Mutating a nanobody against a Marinococcus DUF3219 protein

The target is a DUF3219 domain-containing protein from Marinococcus: MIYIDSRAFQEETLRRYDRTEEGKQLVEFTFLVTHEEYHDVTVLLYENDFNVQVGESEPFQAEILQYSTDTVNLYEPGSRSRYTLALIEKLTEEPQLFG

The starting nanobody, numbered sequentially along its chain, is: QVQLVESGGGLVQPGGSLRLSCAASGSDFSFYAHGWYRQAPGKQRELVAHIDNGGYPYYADSVKGRFTISRDNAKNTVYLQMNSLKPEDTAVYYCNEMPPFHGGHTVRVRPGFISWGQGTQVTVSS

Predicted structure:
Amino acid sequence: MIYIDSRAFQEETLRRYDRTEEGKQLVEFTFLVTHEEYHDVTVLLYENDFNVQVGESEPFQAEILQYSTDTVNLYEPGSRSRYTLALIEKLTEEPQLFG
Amino acid sequence: QVQLVESGGGLVQPGGSLRLSCAASGSDFSFYAHGWYRQAPGKQRELVAHIDNGGYPYYADSVKGRFTISRDNAKNTVYLQMNSLKPEDTAVYYCNEMPPFHGGHTVRVRPGFISWGQGTQVTVSS
Repeated sequence: MIYIDSRAFQEETLRRYDRTEEGKQLVEFTFLVTHEEYHDVTVLLYENDFNVQVGESEPFQAEILQYSTDTVNLYEPGSRSRYTLALIEKLTEEPQLFG
Repeated sequence: QVQLVESGGGLVQPGGSLRLSCAASGSDFSFYAHGWYRQAPGKQRELVAHIDNGGYPYYADSVKGRFTISRDNAKNTVYLQMNSLKPEDTAVYYCNEMPPFHGGHTVRVRPGFISWGQGTQVTVSS
């Protein structure tokens, strides 16, 4: 179970959960979005500033690194689409190096 | 850089109509989805209407049947036709531009993933 703010997402596949070389937490997972959920999920994801918790791990603030959807038309009742979402930890803007 | 400029707001009596415009520049307009959001004093910003890059509209329940979102790719402009206006529609209206969550694309997000306009005031009062 992956939580983005107050919304729980049941992952189909946890594709990646590790840190980048810069030490930023990274999570990539797939999940299904139904016709009925499309609007709420879209509005949530467009905030692009989330508290993310993977299972019982320590939460982190994140933004979207990358996403993809399948070609399903979610405007059709009864439809569901597979989303792949990669979230990357937000860090405070790094200080400029004095040089 | 993307710039979005809203216009068409104003003061109108209940039952009246307004047409908002959102002129976009600095992007490949037809690739993106667009939305209209509104924010009243002391309230959270809320979605009013959304139109994806394929032209499929979506409306909040509170405005269905009264508001129509449309786009003109030749003019890089998104519109919100607002009919049968009510005092509860009073808010600052913002347009935005965002990559689509539809159509099977892979999108790598960058700073400025969602671009926002500065807003236009709509006031519905007798």

Every structure and binding outcome here comes from computation rather than experiment.

Round 1 makes F101M in the nanobody's CDR3, where Phe101 rests against the target's Leu45, Tyr46 and Tyr67 and hydrogen-bonds through its backbone to Tyr83. Is this likely to harm binding? No, a large benefit is predicted. Met101 keeps those contacts and adds packing against Thr42 and Tyr83. A flexible chain probably fits this hollow between helix and strands better than a rigid ring. This design becomes the template, the best so far, on which the next mutation is made.

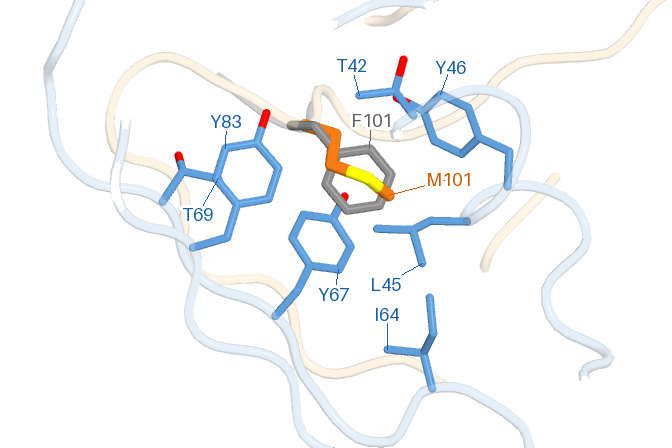
F101M among the target's Thr42, Leu45, Tyr46, Tyr67 and Tyr83, with the old side chain gray, the new one orange and target residues blue. Here and below, any dashes link polar atoms that lie close in one sampled model; the text follows the consensus of the predictions, so the two can differ.

In CDR2, Pro57 only grazes the target's His39. Does P57I improve binding, or is it a liability? It is a predicted liability, and the template stays. Ile57 makes the same faint contact, so the contacts offer no explanation. Proline's stiffness may help shape the loop.

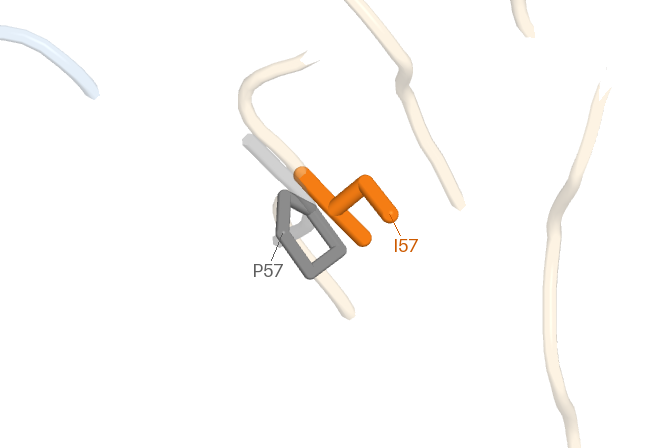
P57I, with no target residue near enough to be drawn.

Met98 in CDR3 leans on the target's Tyr46. Does M98L improve binding to the target? No, modelled binding gets worse, and Met98 is retained. Leucine still reaches Tyr46, but the neighboring Pro99 loses its backbone hydrogen bond to the target's Tyr67. A branched side chain may nudge the loop out of place.

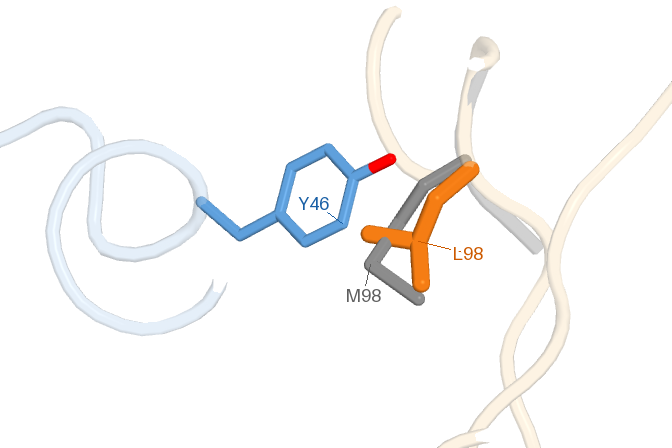
M98L beside the target's Tyr46.

His102 in CDR3 lies against the target's Tyr38, Leu74 and Tyr75. Should H102M be considered a gain-of-binding variant? Yes, it is predicted to gain binding, and it joins the template. Met102 keeps these partners and also reaches Asn73, although the nanobody's His105 loses a backbone hydrogen bond to the target's Thr69. A patch of leucine and tyrosine rings plausibly prefers a pliable, nonpolar side chain to polar histidine.

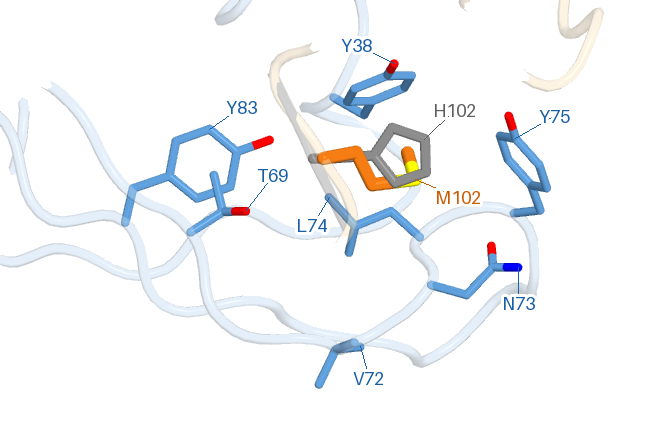
H102M near the target's Tyr38, Asn73, Leu74 and Tyr75.

Gly54 in CDR2 just brushes the target's Tyr75. Is G54S a downgrade from the template? Yes, a predicted downgrade, so glycine stays. Ser54 finds no lasting partner, while the nanobody's Met101 loses its backbone hydrogen bond to Tyr46 and its packing against Tyr83. The loop may need a backbone shape that comes easily only to glycine.

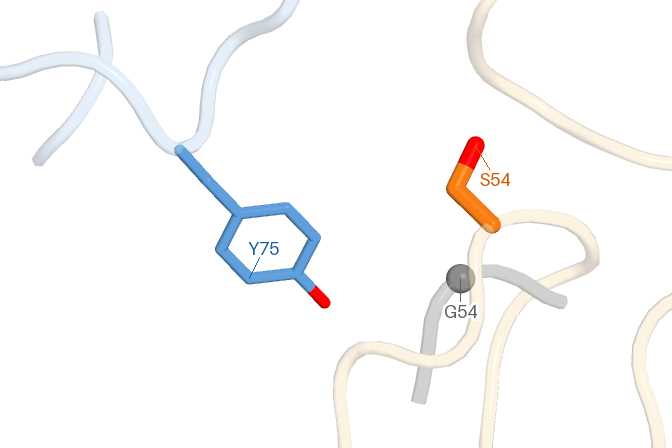
G54S beside the target's Tyr75.

Val109 in CDR3 touches the target's Ile64 and Tyr67 and pairs backbone to backbone with Leu65. Is V109I likely to be harmful to binding? Yes, the predicted harm is large, and the mutation is dropped. Ile109 keeps the pairing and the Ile64 contact but trades Tyr67 for Leu65. Elsewhere, the nanobody's Arg108 gains a hydrogen bond to Gln66, and Met101 loses its backbone bond to Tyr46. The fit along this target strand seems too close for even one extra carbon.

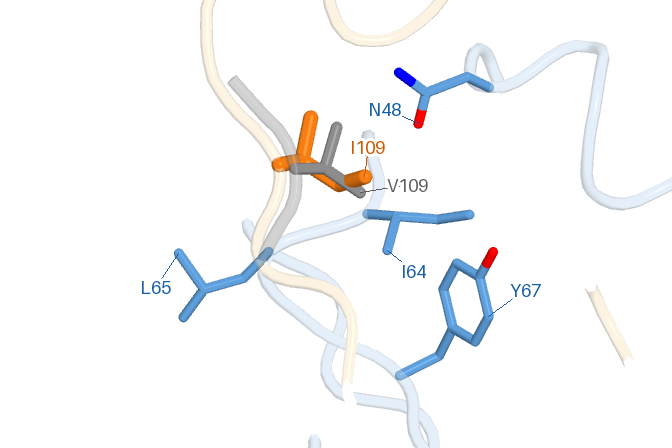
V109I near the target's Ile64, Leu65 and Tyr67.

Round 7 returns to the nanobody's Met98, which rests on the target's Tyr46. Does M98V improve binding, or is it a liability? It is predicted to be a serious liability, and the template is unchanged. Val98 meets the target's Thr42 instead of Tyr46, Met101 parts from Tyr83, and Val109 parts from Tyr67. Together with the leucine result, this suggests that a long, unbranched side chain is needed here to keep CDR3 seated.

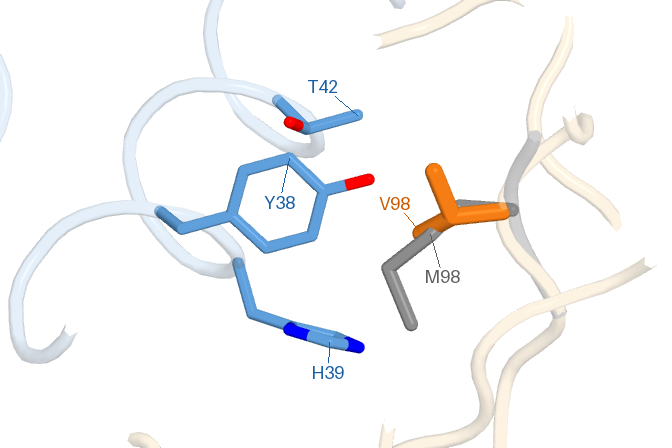
M98V near the target's Tyr38, His39 and Thr42, with the old binder laid onto the new pose.

Val107 in CDR3 meets the target's Tyr67 through both side-chain packing and backbone pairing. Does V107L improve binding? No, predicted binding is far worse, so valine remains. Leu107 preserves both interactions, but the nanobody's Pro99 and Met101 lose backbone bonds to Tyr67 and Tyr46 respectively, and Met101 comes away from Tyr83. Valine is compact and suits an extended strand, whereas leucine may crowd the rest of the loop.

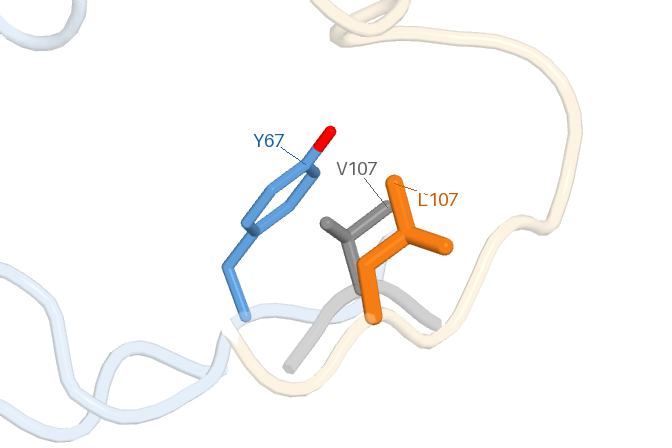
V107L beside the target's Tyr67.

Further along CDR3, Phe113 contacts the target's Tyr46 and Tyr67. Should F113L count as a gain-of-binding variant? No, predicted binding is about the same, and the template keeps Phe113. Leu113 leaves both tyrosines and only skims the target's Phe98. The nanobody's Pro99 and Met101 lose backbone bonds to Tyr67 and Tyr46, while its Tyr56 gains one to Tyr75. The contacts do not show why these losses cost so little, but the ring appears dispensable.

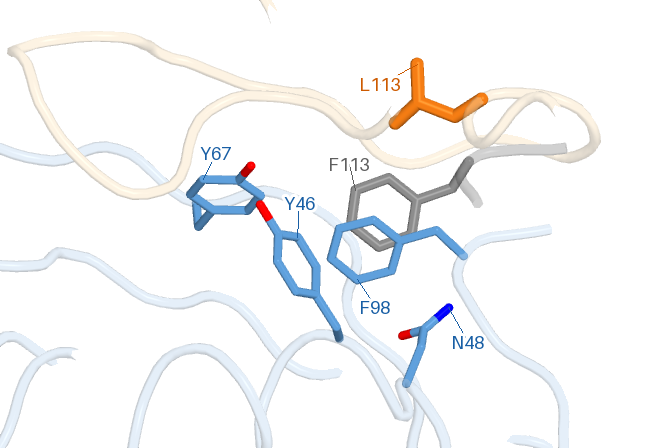
F113L with the target's Tyr46, Asn48, Tyr67 and Phe98.

Gly104 in CDR3 uses its backbone to hydrogen-bond with the target's Thr69 and Asp70. Would G104L be a step down from the template? Yes, it is predicted to be, and it is not carried forward. Leu104 keeps the Asp70 bond and lies against Asp70 and Thr71, and the nanobody's Arg108 gains a bond to Gln66, but position 104's bond to Thr69 disappears. Nonpolar bulk against polar residues is probably poor compensation for glycine's freedom to turn.

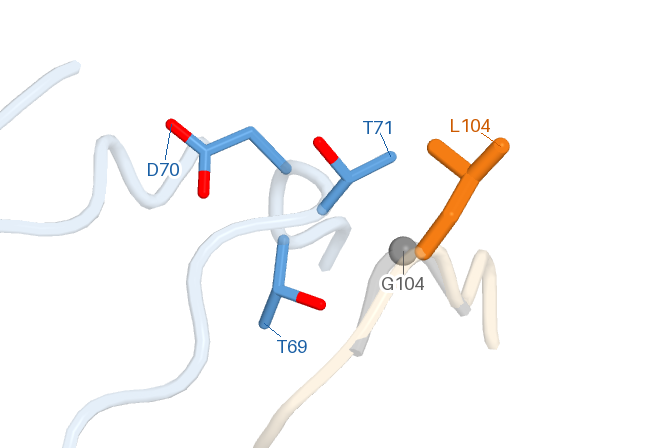
G104L beside the target's Thr69, Asp70 and Thr71.

The nanobody's Met101 nestles among the target's Thr42, Leu45, Tyr46, Tyr67 and Tyr83, with backbone bonds to Tyr46 and Tyr83. Is M101Y likely to harm binding? Yes, the prediction is far worse, and methionine stays. The modelled complex is too uncertain for any new contacts to be trusted. A rigid ring with a polar hydroxyl may be hard to accommodate in this largely nonpolar hollow.

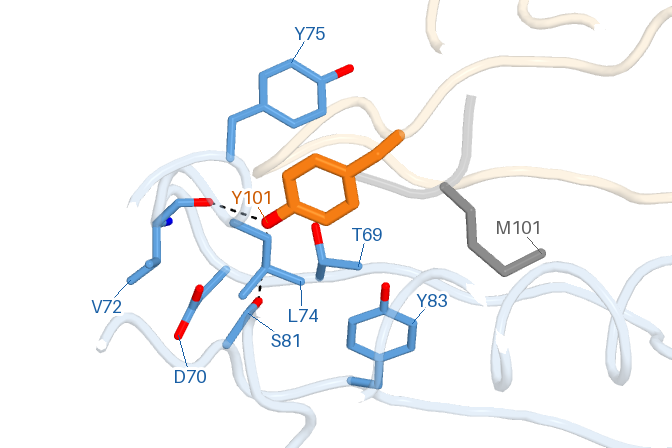
M101Y with the target's Thr69, Asp70, Val72, Leu74, Tyr75 and Tyr83.

Tyr56 in CDR2 sits against the target's Tyr38, His39 and Tyr75. Does Y56W improve binding, or is it a liability? It improves predicted binding and enters the template. Trp56 retains those contacts and extends to His35 and Leu74. Its broader ring system probably covers more of this aromatic surface, bridging the target's helix and the neighboring loop.

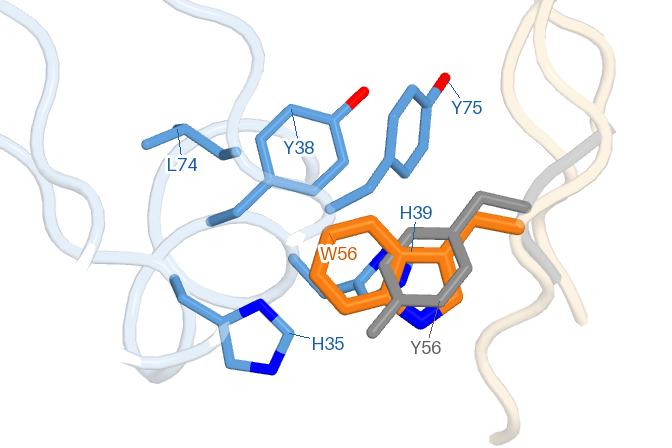
Y56W among the target's His35, Tyr38, His39, Leu74 and Tyr75.

Asp52 in CDR2 both touches and hydrogen-bonds to the target's Tyr38 and Tyr75. Does D52M improve binding to the target? No, computed binding is worse, so aspartate is kept. Met52 merely rests against Tyr38, with the hydrogen bonds gone. Tyrosine hydroxyls are good donors, and they likely want a short, polar acceptor at this spot.

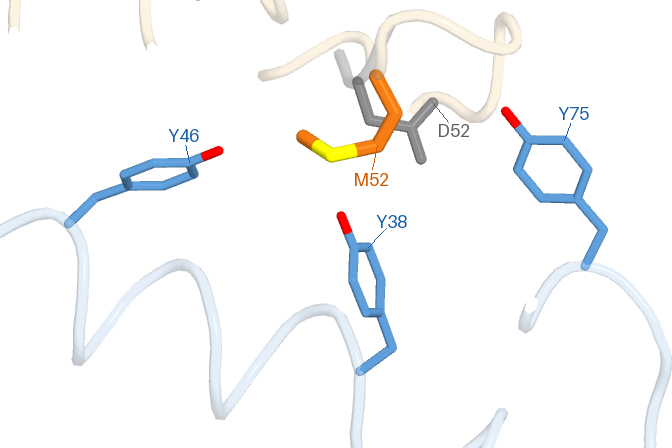
D52M near the target's Tyr38, Tyr46 and Tyr75.

Round 14 tries M101Y again, now with Trp56 in the template. Met101 still contacts the target's Thr42, Leu45, Tyr46, Tyr67 and Tyr83, with backbone bonds to Tyr46 and Tyr83. Is this a gain-of-binding variant? No, a large loss is predicted, and the template stands. This time Tyr101 occupies the hollow with the same packing partners, but its backbone bond to Tyr46 is missing, and the nanobody's Phe113 also leaves Tyr46. Touching the same residues apparently does not guarantee an equally comfortable fit.

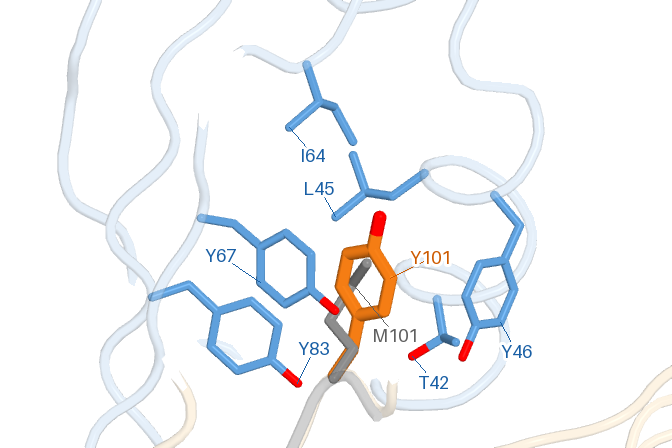
M101Y among the target's Thr42, Leu45, Tyr46, Ile64, Tyr67 and Tyr83.

His105 in CDR3 pairs with the target's Thr69, backbone to backbone. Should H105V be considered a downgrade from the template? No, it is a predicted upgrade, and the template takes it on. Val105 keeps the pairing, adds further backbone hydrogen bonding to Thr69 and settles against Tyr67. Valine's preference for extended strands probably steadies this stretch while offering the tyrosine a nonpolar surface.

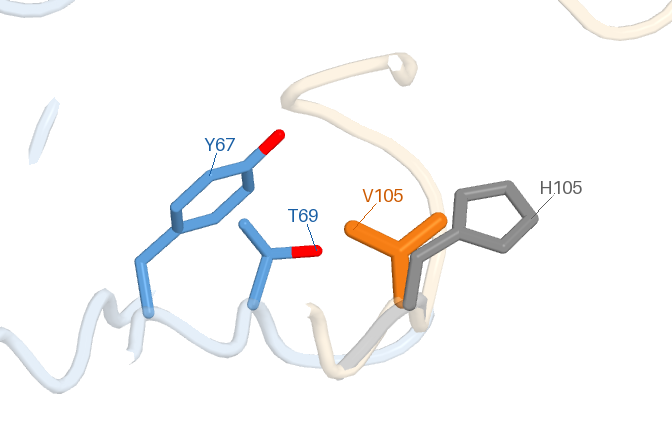
H105V beside the target's Tyr67 and Thr69.

Met101 of the nanobody remains surrounded by the target's Thr42, Leu45, Tyr46, Tyr67 and Tyr83, its backbone bonded to Tyr83. Is M101W likely to be harmful to binding? Yes, harm is predicted, and Met101 is retained. Trp101 keeps these contacts and reaches Ile64, but the nanobody's Gly103 loses a backbone bond to Thr69, Val105 leaves Tyr67, and Thr106 leaves Gln66. Phenylalanine, tyrosine and tryptophan all trail methionine here. Since tryptophan costs less than the smaller tyrosine, ring rigidity and polarity probably matter beyond size alone.

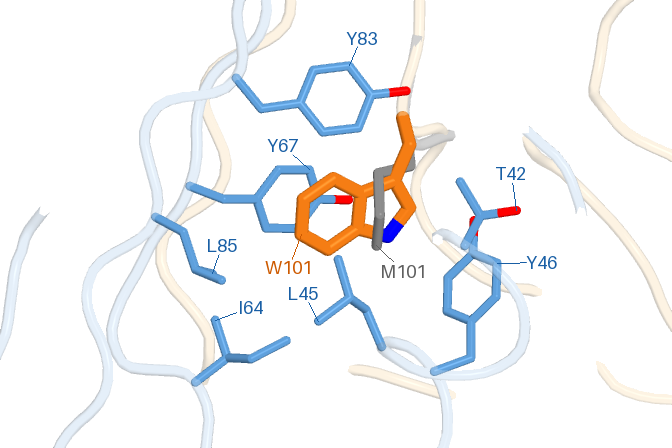
M101W among the target's Thr42, Leu45, Tyr46, Ile64, Tyr67, Tyr83 and Leu85.

The nanobody's Asp52 still lies against the target's Tyr38 and Tyr75, hydrogen-bonded to each. Does D52Y improve binding, or is it a liability? The prediction makes it a liability, and the template stays. Tyr52 contacts only Tyr38 and forms neither bond, while the nanobody's Pro57 loses a backbone bond to His39 and Val105 slips off Tyr67. As with methionine, a larger side chain seems unable to replace the well-placed carboxylate.

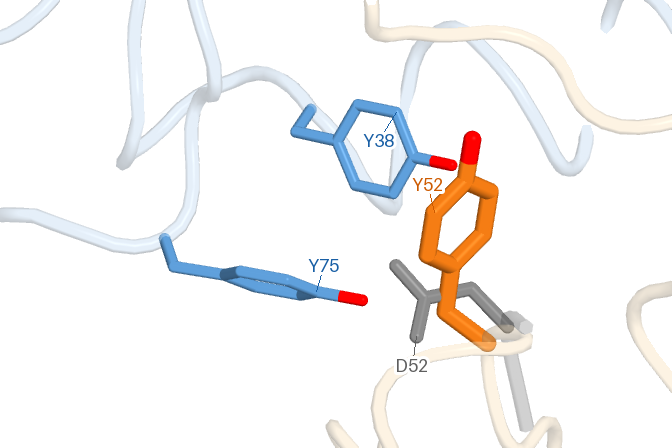
D52Y beside the target's Tyr38 and Tyr75.

The best design overall comes from round 15 and carries F101M, H102M, Y56W and H105V. It is predicted to bind far better than the starting nanobody, with a confidently modelled interface.

Its sequence is: QVQLVESGGGLVQPGGSLRLSCAASGSDFSFYAHGWYRQAPGKQRELVAHIDNGGWPYYADSVKGRFTISRDNAKNTVYLQMNSLKPEDTAVYYCNEMPPMMGGVTVRVRPGFISWGQGTQVTVSS

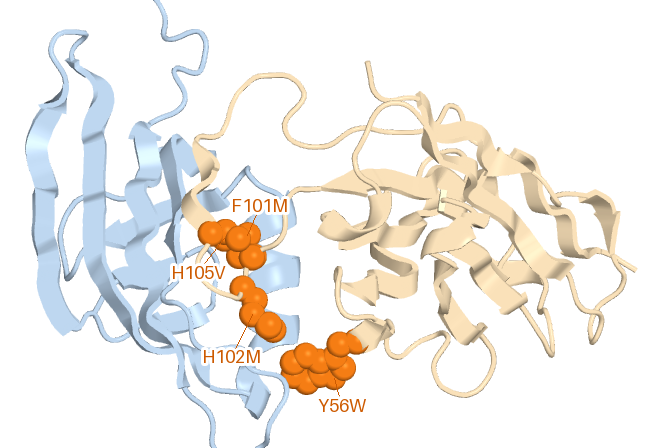
The whole final complex, with the target pale blue, the nanobody pale orange and the side chains that differ from the start shown as orange spheres.

What does this target want from a binder? The predictions favor a CDR3 that pairs its backbone with the target from Leu65 to Asp70, using glycine at 104 and compact valines at 105, 107 and 109. They favor flexible, unbranched methionines at 98, against the target's Tyr46; at 101, in the hollow lined by Thr42, Leu45, Tyr46, Tyr67 and Tyr83; and at 102, against Tyr38, Leu74 and Tyr75. In CDR2 they favor a broad tryptophan at 56, spanning the target's helix and loop, and a hydrogen-bonding aspartate at 52 for the target's Tyr38 and Tyr75. Position 113 tolerates leucine.

The predictions argue against aromatic rings at 101, branched side chains at 98, enlarging Val107 or Val109, and bulky replacements for Asp52. They also favor leaving Gly54, Pro57 and Gly104 in place, probably for the loop shapes they allow. A new contact is not enough in itself, since several mutations add one while disturbing others nearby and come out with weaker predicted binding.